Biochemist: The target is a Peptidase A2 domain-containing protein from a Dehalococcoidia bacterium, possibly just one domain of it: MDYKYSKRFDPPAPVVELSICAPLSNASTSSVALVDSGADITVVPEPIISRLRLRRVDSMSASGFGKGVIEATVYSAILGVEGILNPKIYRILSWNEDYALIGRDLLNKLIAVLNGPNEELGLREV

The starting minibinder is: PRSLKATLFRKDGTEAGVQMVSIDDDDTDDDIRMMIRDIRLNFEDVPRENKDIVALRIEIVEN

Modelled complex:
């Protein structure tokens, strides 16, 4: 499936809608998610944690948030990408941005094609 | 392909809800156990929010 890059980012960035749901809940939300192969783990905006009441299941040391190494809270969530990735449980982090990062926890399940000249992202299930 | 099927039950034994969660071919037994643990942890909050829901069943199913 092909997705246009988002011009909300400069330069334009490969994005997709990430579906997020708490386990055992029928309530879900979506977030614009930047495709980021540099991220080990998927990260979601903090307001989504509280809106969905995602459960804390662990903590871990994390870096790359501009403050050196921090202790990050780990949450359990069901994540999916419509028509590409079926809902599955992942352990994720949160941050203060208003968009998500799709990390290698999800991307390693996909074929992703970054077509920079056309500003298009291709995603396919393996 | 396999999935985890999580079923919630009411006091009267009827189903209150069902959620399907995918299992990938390369998930290990440890990965599946962790997913089950996370579902069980989330269930700890369910009776507090809805006292009519009293039980959870988790099954591995083939699609």
């Amino acid at each position: 499936m092909d997705y246009k890059y988002s011009k909300r980012f400069d330069p334009p960035a490969p994005v997709v809608e990430l579906s997020i749901c708490a386990p055992l809940s029928n309530a879900s939300t979506s977030s614009v998610a930047l495709v980021d192969s540099g991220a080990d783990i998927t990260v979601v905006p903090e307001p989504i944690i509280s809106r969905l009441r995602l459960r804390r299941v662990d903590s871990m040391s994390a870096s790359g948030f501009g403050k050196g190494v921090i202790e990050a809270t780990v949450y359990s969530a069901i994540l999916g990408v419509e028509g590409i990735l079926n809902p599955k449980i992942y352990r994720i982090l949160s941050w203060n941005e208003d968009y998500a990062l799709i990390g290698r926890d999800l991307l390693n399940k996909l074929i992703a094609v970054l077509n920079g000249p056309n500003e298009e992202l291709g995603l396919r299930e393996v | 392909p396999r999935s985890l099927k999580a079923t919630l039950f009411r006091k009267d034994g009827t189903e209150a809800g069902v959620q399907m969660v995918s299992i990938d071919d390369d998930d290990t037994d440890d990965d599946i156990r962790m997913m089950i643990r996370d579902i069980r942890l989330n269930f700890e909050d369910v009776p507090r929010e809805n006292k009519d829901i009293v039980a959870l069943r988790i099954e591995i199913v083939e699609n």

Structural biologist: All the structures and binding effects we discuss are computed predictions, not measurements.

Biochemist: What do D38Q and N42F do in the binder's helix?

Structural biologist: Predicted affinity is lower. Asp38 forms a salt bridge with target Arg91 and a hydrogen bond with Ser76, and glutamine keeps neither. Phe42 reaches more of the target, adding Ala22 and Leu54, but that apparently cannot repay the lost polar interactions.

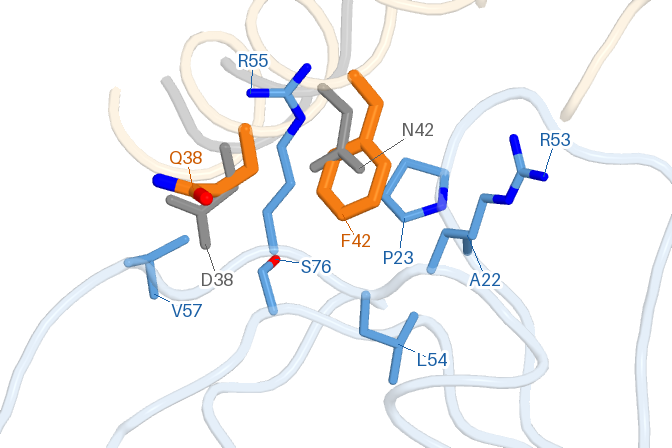
N42F and D38Q near target Pro23, Arg55 and Ser76, with old side chains gray, new ones orange and target residues blue. Throughout, dashed lines are the polar contacts of just the one model drawn; only those that persist from model to model count as bonds in the text.

Biochemist: Back on the starting design, what about M35E, L41I, N42T and E49Q, all helical?

Structural biologist: They are expected to hurt badly. No reliable bound arrangement emerges, so the new contacts are unknown. Met35 originally lies against target Lys88 and Ile89, and a charge beside that isoleucine could be costly, but any of the replacements may contribute.

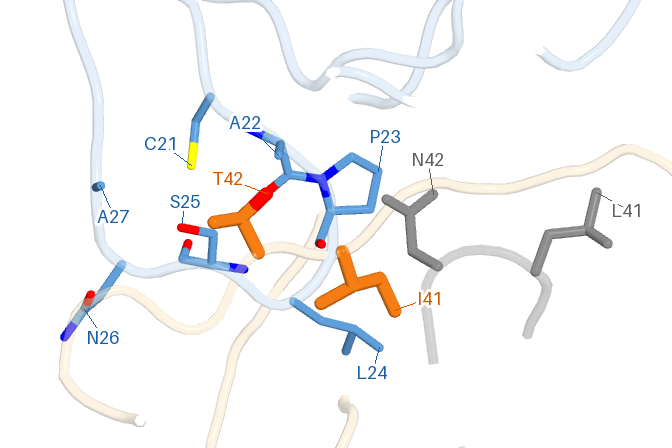
N42T and L41I, overlaid on the starting pose, near target Ala22, Pro23 and Leu24.

Biochemist: And L8N in the first strand, with M34D in the helix?

Structural biologist: That candidate scores below the start. Leu8 rests against target Leu24, which Asn8 only grazes, while Asp34 stays against target Arg91 as methionine does. Weakening the hydrophobic cover of Leu24 is a plausible cause, though the replacements are not separated.

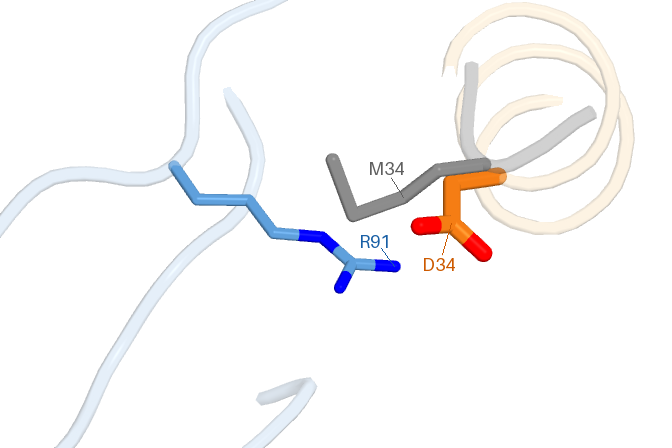
M34D beside target Arg91.

Biochemist: How does the helix take M35Q, N42A and E49A?

Structural biologist: Predicted affinity is about unchanged. Gln35 keeps target Ile89 but leaves Lys88, Ala42 keeps Pro23 but leaves Arg55, and Ala49 gives up the salt bridge to Arg53. Those lost contacts look dispensable here. The start remains the working design.

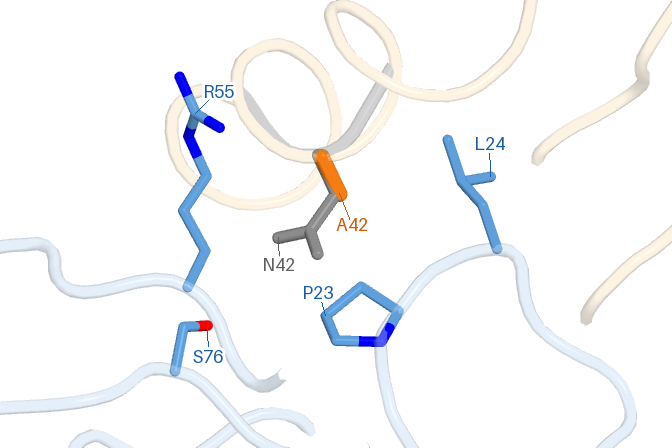
N42A near target Pro23 and Arg55.

Biochemist: What happens with L8A, D24T, L41W and E49D?

Structural biologist: The predicted effect is strongly negative. Ala8 no longer reaches target Leu24. In the binder's loop, Thr24 trades salt bridges with target Lys88 and Lys109 for a hydrogen bond to Lys88. Those losses seem to outweigh a new hydrogen bond from Trp41 to the backbone of target Arg56. Asp49 preserves the bridge to Arg53.

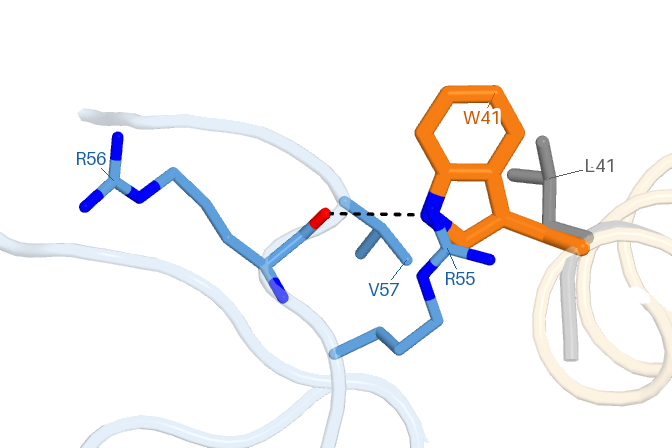
L41W alongside target Arg55, Arg56 and Val57.

Biochemist: What about R37K, D38L and N42D in the helix?

Structural biologist: This is a much poorer predicted binder, and the model cannot place it with confidence. Leucine cannot reproduce the salt bridge from Asp38 to target Arg91, and Asp42 would bring a charge near target Pro23. Both explanations are tentative.

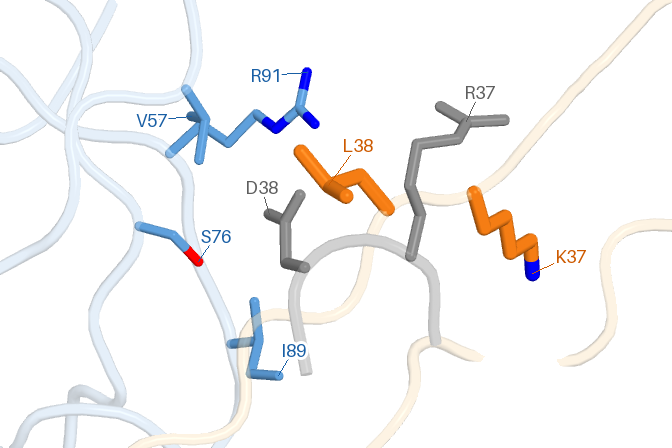
D38L and R37K, overlaid on the starting pose, near target Ser76, Ile89 and Arg91.

Biochemist: And L8M in the strand, with I39F and F43Y in the helix?

Structural biologist: Predicted affinity is higher, and this becomes the working design. All three positions touch target Leu24 before and after, while Phe39 swaps target Ile89 for Pro23. Binder Gln19 also gains a hydrogen bond to the backbone of target Ala22, although Asp38 loses its bond to Ser76. A better fit around the exposed hydrophobic loop may explain the gain, which belongs to the set.

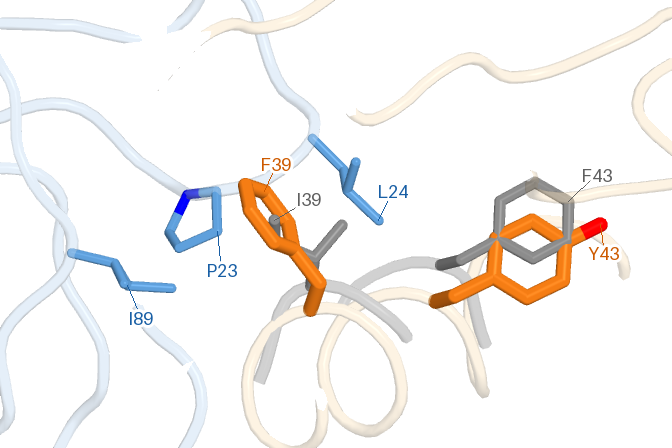
I39F and F43Y around target Pro23, Leu24 and Ile89.

Biochemist: Building on that, what do S22W in the second strand and M34R do?

Structural biologist: They are expected to help, and both are carried forward. Trp22 loses serine's side-chain hydrogen bond to target Pro87, but keeps the backbone pairing and lays its ring against Asn86. Arg34 contacts target Arg91 as methionine does, despite their like charges, so its contacts offer no clear reason for a gain.

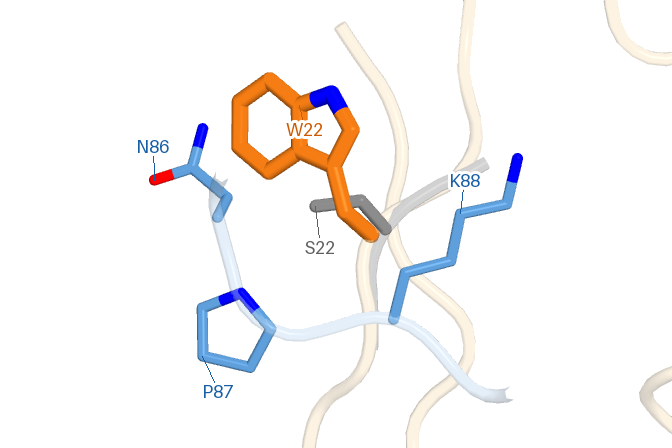
S22W beside target Asn86, Pro87 and Lys88.

Biochemist: Next come D24E, D38P, D45E and L56I.

Structural biologist: These score far below the working design. Glu24 retains the bridges to target Lys88 and Lys109, and Glu45 gains one to Arg55. However, Pro38 loses the bridge to target Arg91 and may distort the helix, since proline lacks a backbone amide hydrogen. In the third strand, Ile56 loses leucine's contact with target Leu24. Those two are the likelier causes.

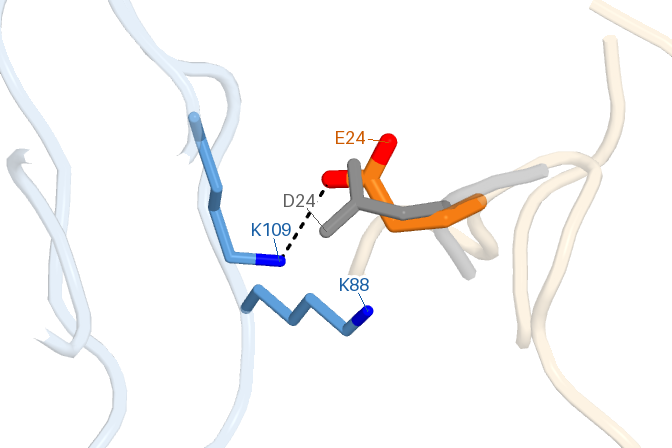
D24E beside target Lys88 and Lys109.

Biochemist: What about P1S, M8L, W22A and R37D?

Structural biologist: The predicted effect is neutral, so none is kept. Position 1 is off the interface, and Leu8 only brushes target Leu24. Ala22 loses target Asn86 but still pairs with the Pro87 backbone, while Asp37 removes a like charge near target Arg91. Either the effects cancel or the tryptophan ring matters little.

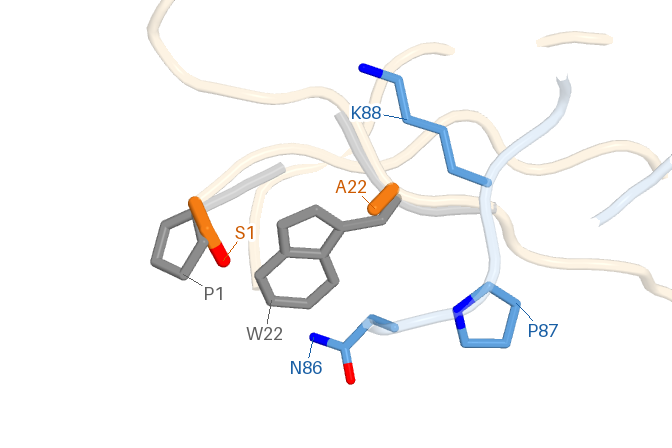
W22A and P1S, with target Asn86, Pro87 and Lys88.

Biochemist: How do Q19L, F39L, E44Q and L56V fare?

Structural biologist: Predicted affinity is much lower. From the second strand, Gln19 hydrogen-bonds to the backbone of target Ala22, Leu24 and Ser25, which leucine cannot do. Leu39 shifts to target Ile89, Val56 and Tyr43 lose Leu24, and Gln44 loses the salt bridge to Arg55. The grip on the Leu24 loop appears to loosen from several sides.

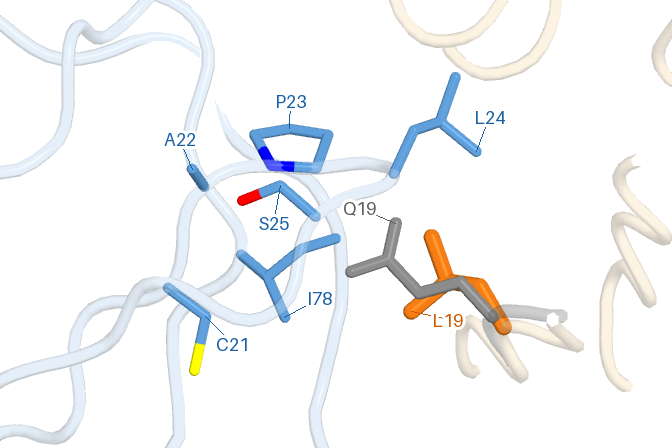
Q19L near target Ala22, Leu24, Ser25 and Ile78.

Biochemist: And P1S, D30G and M35Q?

Structural biologist: That candidate scores level with the working design, which stays. Neither position 1 nor position 30, in the helix, has a lasting target contact. Gln35 again keeps target Ile89 while releasing Lys88, suggesting that a long neutral side chain suffices there.

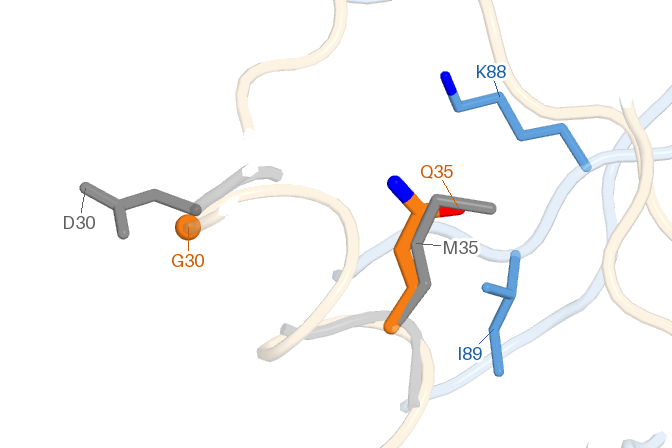
M35Q and D30G, with target Lys88 and Ile89.

Biochemist: What comes of M8F, Q19M, R34K and N42Q?

Structural biologist: It is a far poorer predicted binder. Phe8 still meets target Leu24, but Met19 offers only nonpolar contact where glutamine bonds to the loop's backbone. Lys34 hardly reaches target Arg91, and Gln42 lacks the hydrogen bond that Asn42 now makes to target Ser76. The combined loss of polar contacts may be responsible.

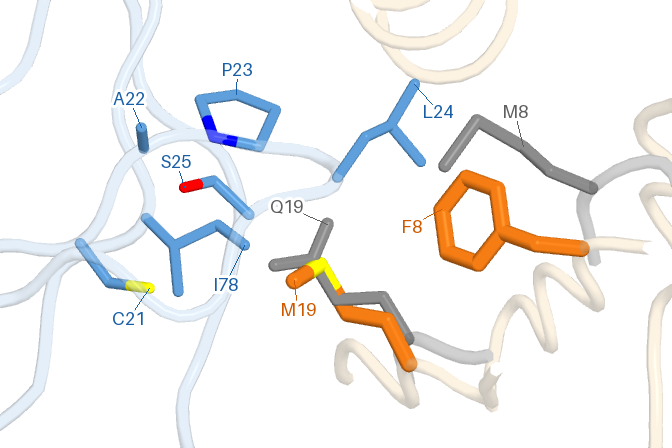
Q19M and M8F near target Pro23, Leu24 and Ile78.

Biochemist: What about D24Y with M35V?

Structural biologist: The pair is expected to hurt. Tyr24 adds contact with target Leu85 and a hydrogen bond to the Asn86 backbone, but forfeits the salt bridges to Lys88 and Lys109. Binder Asp26 and Asp27 pick up Lys109, apparently without making up the difference. Val35 keeps target Ile89 but loses Lys88.

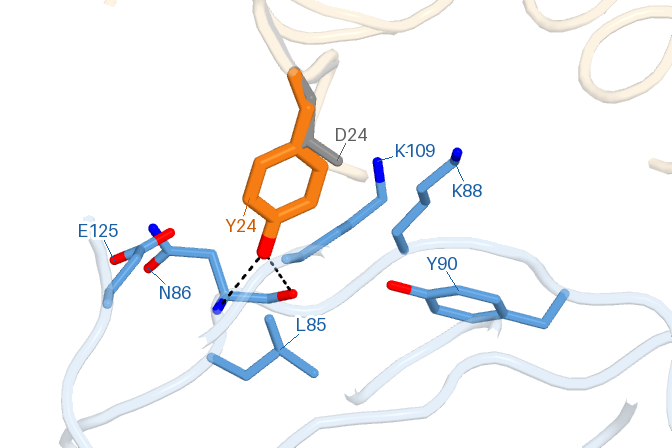
D24Y among target Leu85, Asn86, Lys88 and Lys109.

Biochemist: And E15V, V21A, F39L and P47S?

Structural biologist: The predicted effect is positive, giving a new working design. Val15 in a loop and Ser47 in the helix make no steady target contact, like their predecessors. In the second strand, Ala21 only skims target Ile78 and Lys88, which valine presses against, and Leu39 moves from Pro23 and Leu24 to Ile89. Binder Asp26 gains a bridge to target Lys109, while Gln19 keeps only its hydrogen bond to Leu24. These contacts don't clearly explain the gain, and F39L also appears in a much weaker predicted binder, so context seems to matter.

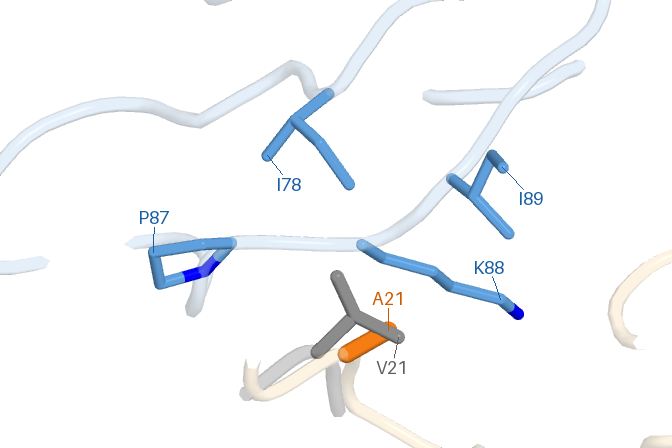
V21A facing target Ile78, Pro87, Lys88 and Ile89.

Biochemist: From there, what do A21M and E49D do?

Structural biologist: Predicted affinity holds steady, and neither is adopted. Met21 makes fuller contact with target Ile78, while Asp49 loses the bridge to Arg53. Unless these offset each other, extra bulk at position 21 offers little.

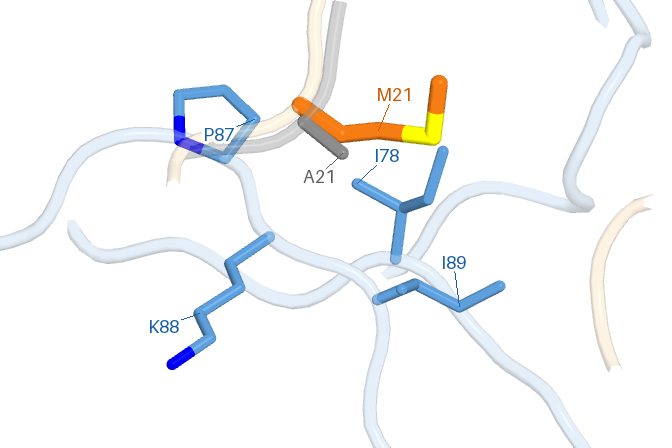
A21M near target Ile78, Pro87, Lys88 and Ile89.

Biochemist: How about Q19Y and E44Q?

Structural biologist: They score about the same as the working design, which stands. Tyr19 gives up the hydrogen bond to target Leu24 and lies against Leu24 and Ser25, so an aromatic ring can apparently substitute in this setting. Position 44 only grazes target Arg55 either way.

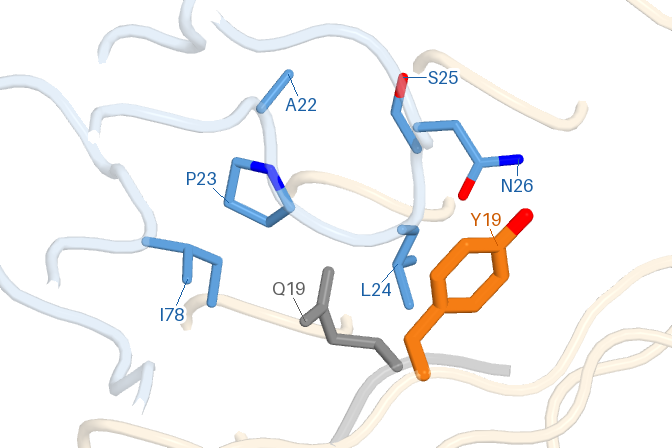
Q19Y beside target Leu24, Ser25 and Ile78.

Biochemist: And D24N, R34N, L41I and R48F?

Structural biologist: Predicted affinity is lower. Asn34 and Phe48 remove like charges near target Arg91 and Arg55, and Ile41 keeps leucine's contacts with Arg55 and Val57. Asn24 is close to aspartate in shape but cannot form salt bridges with target Lys88 and Lys109, making that lost charge the leading suspect.

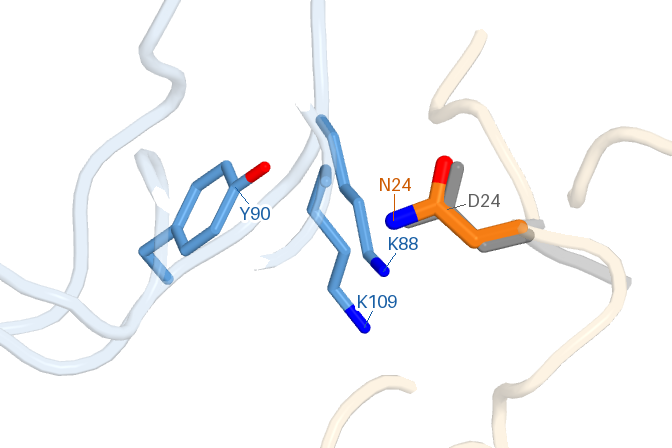
D24N beside target Lys88 and Lys109.

Biochemist: Which design comes out best overall?

Structural biologist: The one carrying L8M, E15V, V21A, S22W, M34R, I39L, F43Y and P47S. It is a far better predicted binder than the start, with a confidently modelled interface: PRSLKATMFRKDGTVAGVQMAWIDDDDTDDDIRRMIRDLRLNYEDVSRENKDIVALRIEIVEN

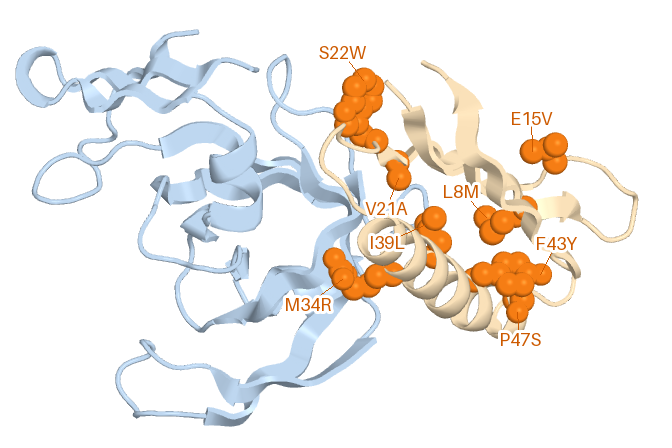
The final complex, with the target pale blue, the binder pale orange and side chains differing from the start as orange spheres.

Biochemist: So what does this target want from a binder?

Structural biologist: The predictions favor acidic side chains facing its basic residues: binder Asp24, supported by Asp26 and Asp27, at target Lys88 and Lys109, and Asp38 at target Arg91. They also favor hydrophobic cover, with methionine or leucine at position 8 for target Leu24, and Met35 and Leu39 for Ile89, though glutamine serves at 35. Binder position 22 pairs its backbone with target Pro87, even as alanine. Position 19 suits glutamine or, in the final setting, tyrosine against the Leu24 loop. Leu41, Asn42 and Asp45 line target Arg55, while the bridge from Glu49 to Arg53 looks optional.

The predictions argue against removing the charge at 24 or 38, putting small or polar residues at 8, and replacing Leu56 with a beta-branched residue. Leucine and methionine at 19 also appear only in poorer predicted binders. Since every candidate combines replacements, these preferences are inferences, but added bulk repeatedly fails to make up for losing the salt bridges at 24 or 38.